The binder covers a face of Arabidopsis thaliana embryo-specific protein ATS3B that offers two kinds of grip: an extended strand near the start of the chain, with backbone available for pairing, and an adjoining sheet rich in aromatic side chains. The binder, a 91-residue miniprotein, pairs two of its own strands with the first and rests against the second. All structures here are computed, and the effect of each mutation is inferred from them rather than measured.

Target sequence: KVLDPPHVAESFNVSLIQKLGNTCAYTVIISTSCSSTRYTRDQISVAFGDGYGNQIYAPRLDDPSTKTFEQCSSDTFQINGPCTYQICYVYLYRSGPDGWIPNTVKIYSHGSKAVTFPYNTYVPESVWYGFNYCNSASDSNVLAIGLRRSVIILLGFVVAGTTLLL

Starting binder: MKEGISADAVLEKQSDGSYIFELTIKDGDDEYDFDITYSAKQANFAVVNVKDSDGDPFLITLNRHGDIIFASVTDKDDSKDWMRLELDKIK

The first mutant has aspartate in place of Lys2, threonine in place of Glu12 and glutamine in place of Asn63. Lys2 has no lasting partner, while Glu12 touches target His7 and Asn63 touches target Gly51. With these mutations, binding would probably be slightly improved, and the mutant becomes the running best. In a shifted pose, Asp2 grazes target Leu16, Thr12 meets target Ala9, and Gln63 adds a hydrogen bond to the backbone of target Asp50. Glutamine's longer reach may help, but its share cannot be separated.

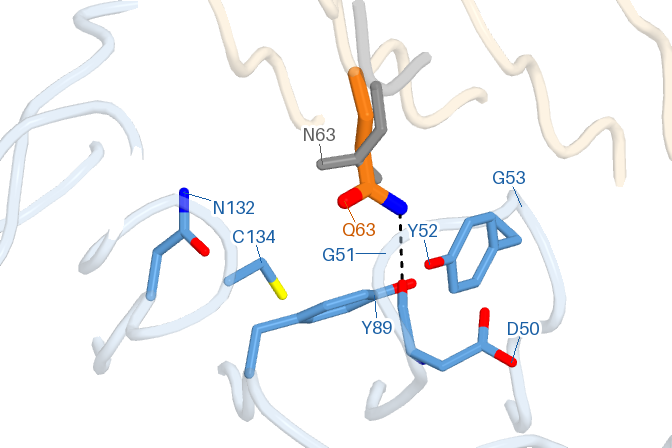
Glutamine (orange) in place of Asn63 (gray), with target residues including Asp50, Gly51 and Tyr89 in blue. Here and below, any dashes link polar atoms that lie close in one sampled model; a bond that most other predictions lack is treated as absent in the text.

Next comes tyrosine in place of His65, a fifth-strand residue that hydrogen-bonds to target Asn135 and the Gly51 backbone. The predicted consequence for complex formation is negligible, and the running best stands. Tyrosine keeps the backbone bond and lies against target Gly51 and Ser138, so either polar ring seems to serve.

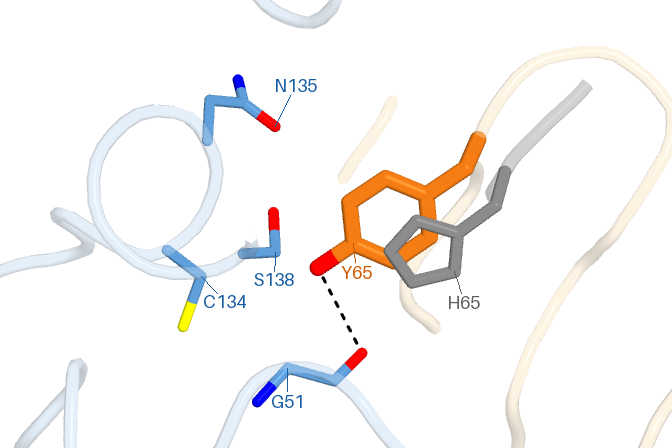
Tyrosine in place of His65, near target Gly51, Asn135 and Ser138.

Another mutant combines isoleucine in place of Thr74, arginine in place of Trp82 and glutamine in place of Glu86. Thr74 touches target Tyr57, Trp82 contacts target Gln18, Leu20, Asn22 and Pro82, and Glu86 pairs with the backbone of target Ser15. This mutant is expected to bind much as the running best does, and is set aside. The pose shifts: Ile74 and Arg82 reach target Gln55 and Gln86 keeps its pairing, but the binder's first strand loses backbone bonds. Gains and losses may cancel.

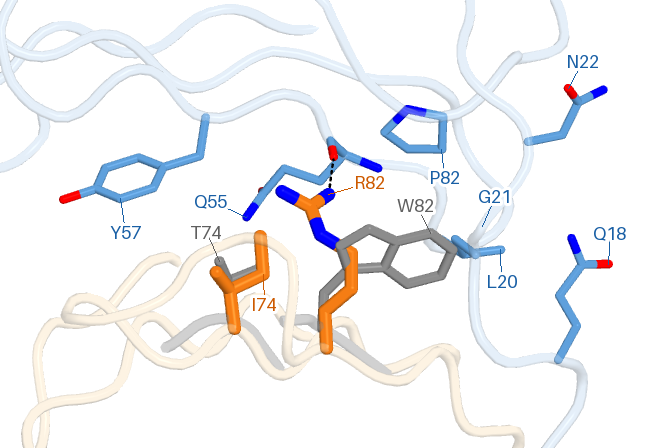
Arginine in place of Trp82 and isoleucine in place of Thr74, with target Leu20, Gln55, Tyr57 and Pro82.

Tryptophan in place of Asp8 enlarges a first-strand residue that only brushes target Val14. Binding would probably be untouched, and the mutation is not kept. Even the large indole merely skims target Phe12 and Val14, suggesting that this position is poorly placed for burial.

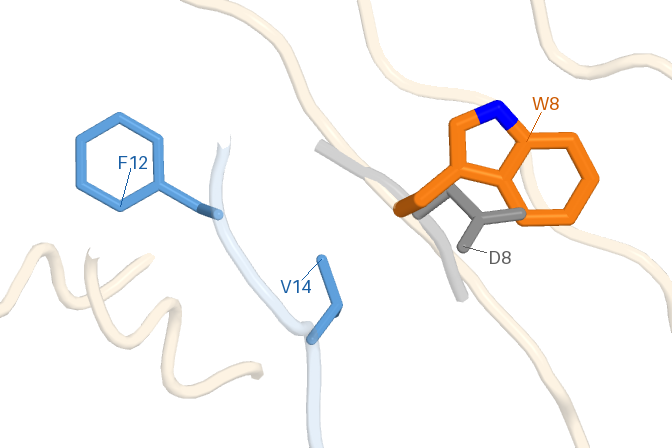
Tryptophan in place of Asp8, beside target Phe12 and Val14.

Valine in place of Lys76 removes a charge from a binder loop resting on target Tyr57. Modelled complex formation shows no real difference, so lysine stays. Valine meets the same ring in a shifted pose, which suggests that the contact does not need the charge.

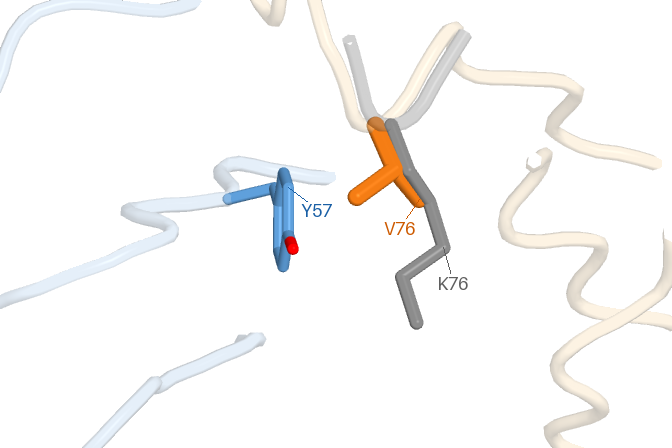
Valine in place of Lys76 at target Tyr57, with the old binder overlaid on the new pose.

Isoleucine in place of Val47 adds one carbon where the binder's fourth strand meets target Tyr91 and Trp128. This mutant is predicted to bind more avidly than the running best, and succeeds it. Ile47 touches the same rings. It probably fills the space against them more fully while retaining the beta branching that suits a strand.

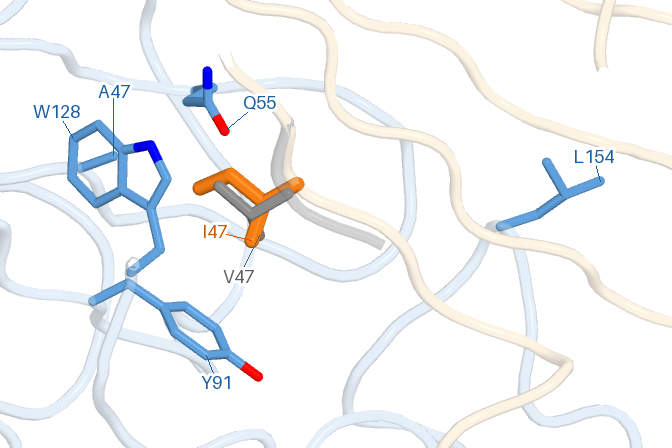
Isoleucine in place of Val47, with target Ala47, Gln55, Tyr91 and Trp128.

On this background, a mutant carries leucine in place of Ile47, leucine in place of Gln63 and threonine in place of Trp82. The old residues engage, respectively, target Tyr91 and Trp128, target Asp50 and Gly51, and target Gln18 through Leu20 with Pro82. Binding would probably be severely compromised, and none is retained. The pose moves, Leu47 loses Tyr91, Leu63 trades its hydrogen bond for contact with target Tyr89, and Thr82 scarcely reaches target Lys19. Any of these changes could contribute.

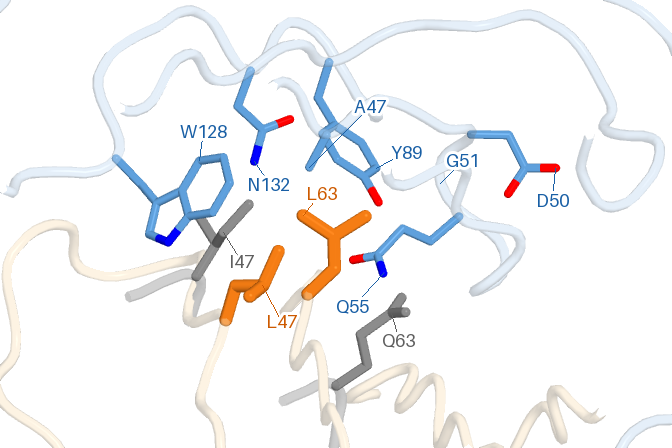
Leucine in place of both Gln63 and Ile47, with target Asp50, Gly51, Tyr89 and Trp128.

Tyrosine in place of His65 returns, now alongside Ile47, where the histidine bonds to the backbone of target Gly51. The computed effect on complex formation is again negligible, and histidine remains. Tyrosine preserves that bond, and its added packing against the glycine appears to bring little.

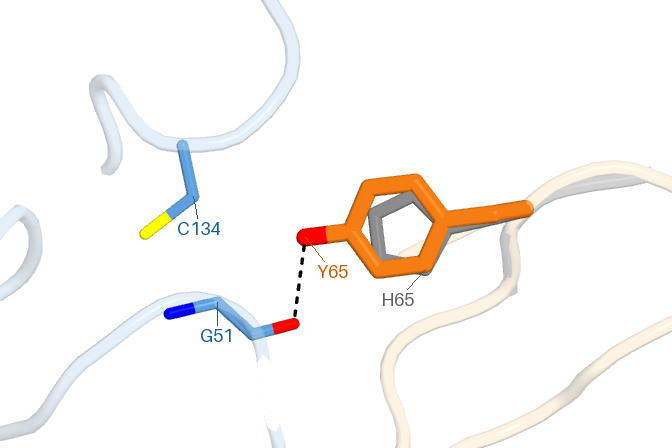
Tyrosine in place of His65 near target Gly51 and Cys134, with the old binder overlaid on the new pose.

The next mutant has leucine in place of Asn44, serine in place of His65 and phenylalanine in place of Lys76. Asn44 grazes target Asn135, His65 bonds to target Gly51, and Lys76 lies on target Tyr57. It is expected to bind less avidly than the running best, and is dropped. Leu44 finds target Val158, Phe76 makes a backbone hydrogen bond to Tyr57, and Ser65 holds no stable contact. Serine may be too short to do what histidine and tyrosine do, though the other mutations could also matter.

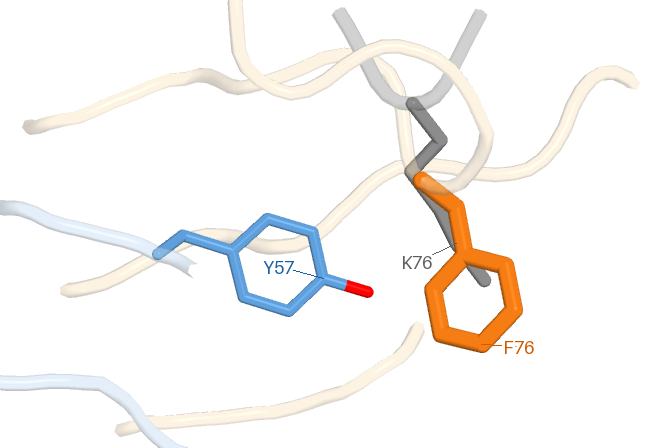
Phenylalanine in place of Lys76, beside target Tyr57.

Lysine in place of Ile47 comes with alanine in place of Val50 and proline in place of Ser79. Ile47 sits against target Tyr91 and Trp128, Val50 has no regular partner, and Ser79 touches target Tyr57. Predicted binding is greatly weakened, and the running best stands. No reliable arrangement of the complex emerges, so contacts cannot explain the result. Burying a charge at position 47 is a plausible cost, as is disturbing the binder's fold with the other two mutations.

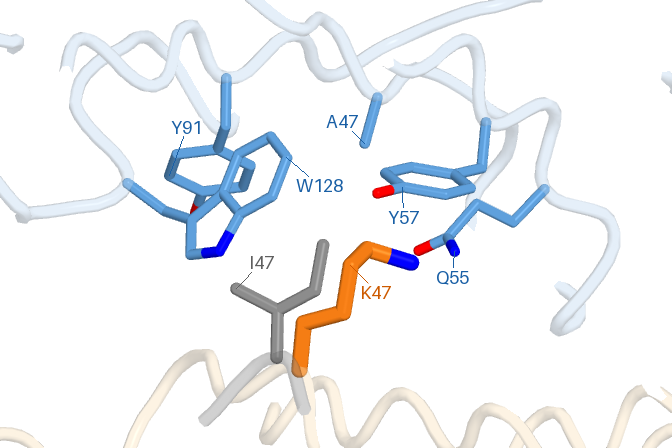
Lysine in place of Ile47, with target Tyr57, Tyr91 and Trp128.

A further mutant has serine in place of Asp2, arginine in place of Trp82 and valine in place of Ile90. Asp2 brushes target Leu16, Trp82 covers target Gln18 through Leu20 and Pro82, and Ile90 lies along target Ser11 through Asn13. For complex formation the prediction is no difference, and the mutations are left behind. Ser2 is free of the target, Val90 keeps the backbone pairing with Ser11, and Arg82 hydrogen-bonds to target Gly21 and Asn22, perhaps compensating for the missing ring.

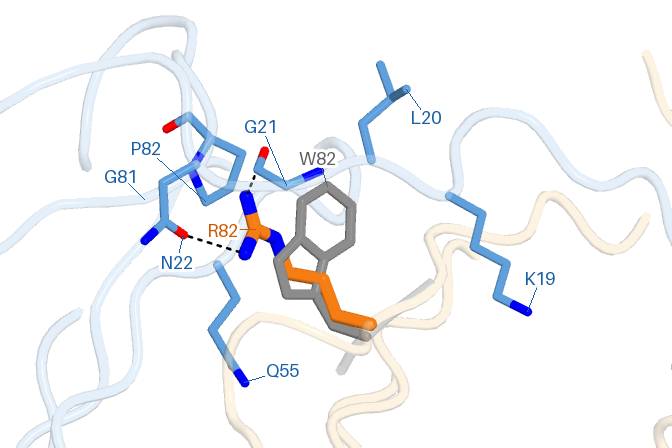
Arginine in place of Trp82, with target Gly21, Asn22, Gly81 and Pro82.

Arginine in place of Trp82 is also combined with aspartate in place of Gly4 and lysine in place of Ile90. Gly4 has no settled contact, while the other two start with the partners just described. The mutant is predicted to bind about as well as the running best, which stays. Asp4 remains unengaged, Arg82 contacts target Leu20 through Asn22 and Pro82, and Lys90 keeps isoleucine's partners. Position 90 seems to depend mainly on its backbone.

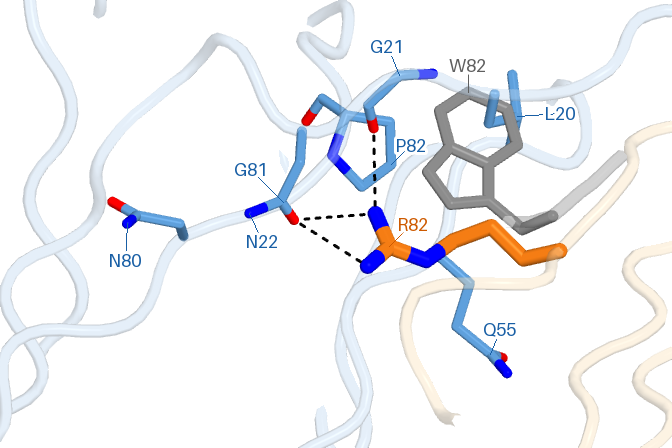
Arginine in place of Trp82, with target Leu20, Gly21, Asn22 and Pro82.

Phenylalanine in place of Ile69, tyrosine in place of Arg84 and tryptophan in place of Leu85 put rings on the binder's sixth and seventh strands. Ile69 touches target Phe12, Arg84 pairs with target Ile17 and Gln18 and bonds to Tyr52 and Asn54, and Leu85 rests on target Val14 and Leu16. Binding would probably be badly impaired, and the set is discarded. Phe69 keeps its partner, but Tyr84 loses the bonds to Ile17 and Asn54, and Trp85 moves onto Ile17. The added bulk may distort the strand pairing.

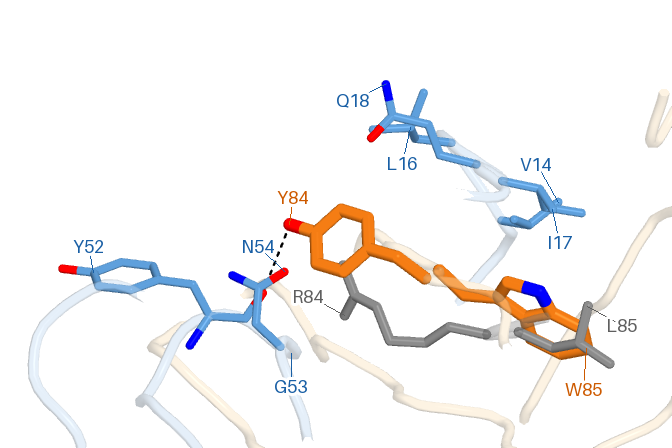
Tyrosine in place of Arg84 and tryptophan in place of Leu85, with target Val14, Leu16, Ile17 and Asn54.

Another mutant has isoleucine in place of Leu59, glutamate in place of Trp82 and tryptophan in place of Glu86. Leu59 spans target Tyr57 and Trp128, Trp82 covers the region around target Leu20, and Glu86 engages target Ser15 and Ile17. The expected consequence for complex formation is a large loss, so the running best is unchanged. In a shifted pose, Ile59 hardly reaches Tyr57, Glu82 forms a salt bridge with target Lys19, and Trp86 keeps Ser15 while meeting target Val142 and Leu143. The new contacts apparently cannot repay the lost packing, though no single mutation can be blamed.

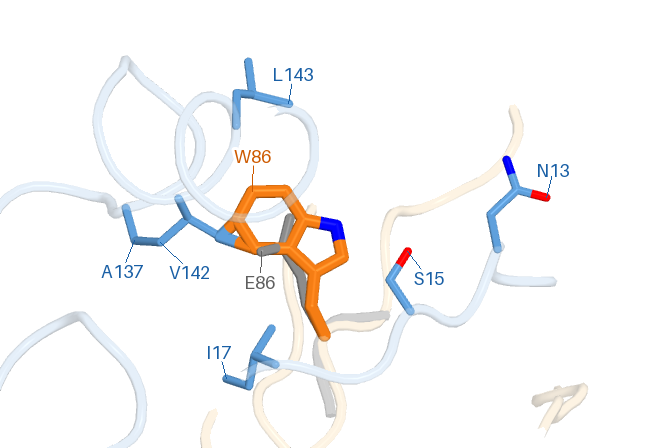
Tryptophan in place of Glu86 near target Ser15, Val142 and Leu143, with the old binder overlaid on the new pose.

Phenylalanine in place of Ile5 is joined by glutamate in place of both Lys41 and Asn44. Ile5, on the first strand, touches target Leu16 and Lys19; of the two loop residues, Lys41 is unengaged and Asn44 skims target Asn135. This mutant is predicted to bind more avidly than the running best, and replaces it. Phe5 lies across target Val14 and Leu16, while the glutamates gain no contacts. Better coverage of that nonpolar patch is a likely reason, although the change in charge may contribute.

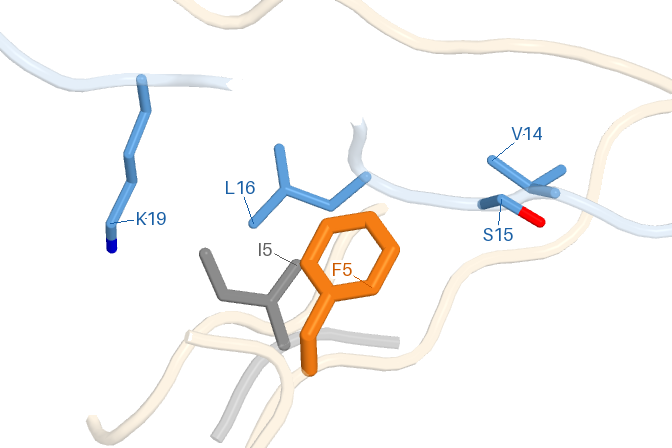
Phenylalanine in place of Ile5, with target Val14, Leu16 and Lys19.

The best design overall carries Asp2, Phe5, Thr12, Glu41, Glu44, Ile47 and Gln63. Its interface is confidently modelled, and it is predicted to bind far better than the starting binder.

Final binder: MDEGFSADAVLTKQSDGSYIFELTIKDGDDEYDFDITYSAEQAEFAIVNVKDSDGDPFLITLQRHGDIIFASVTDKDDSKDWMRLELDKIK

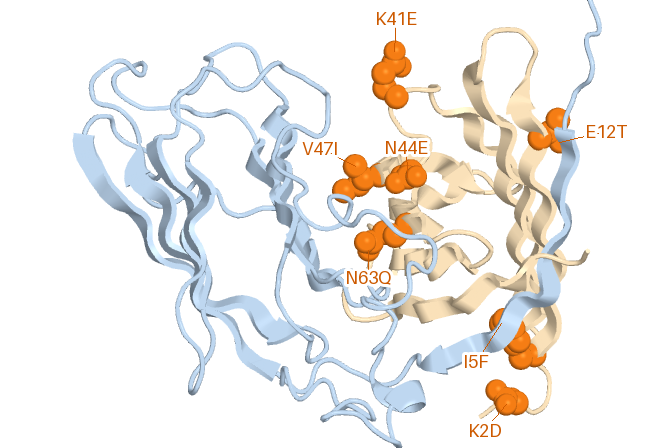
The final complex, with the target pale blue, the binder pale orange and the side chains that differ from the start as orange spheres.

The predictions favor a binder whose first and seventh strands pair with the target backbone between Val8 and Gln18. Nonpolar binder residues, including Phe5, Ile69, Leu85 and Leu87, cover target Phe12, Val14 and Leu16, while binder Arg84 bonds to target Tyr52 and Asn54. On the aromatic sheet, the clearest preference is for isoleucine at binder position 47, flanked by Phe45 and Leu59. The target backbone at Asp50 and Gly51 appears to suit hydrogen-bond donors with some reach: glutamine at binder position 63, and histidine or tyrosine at 65. Binder position 82 accepts a large side chain, tryptophan or arginine, and positions 8 and 90 tolerate the changes tried.

The predictions disfavor mutants with leucine or lysine at binder position 47, isoleucine at 59, serine at 65, threonine or glutamate at 82, or bulky rings at 84 through 86. Each of these cautions rests on mutations made in combination.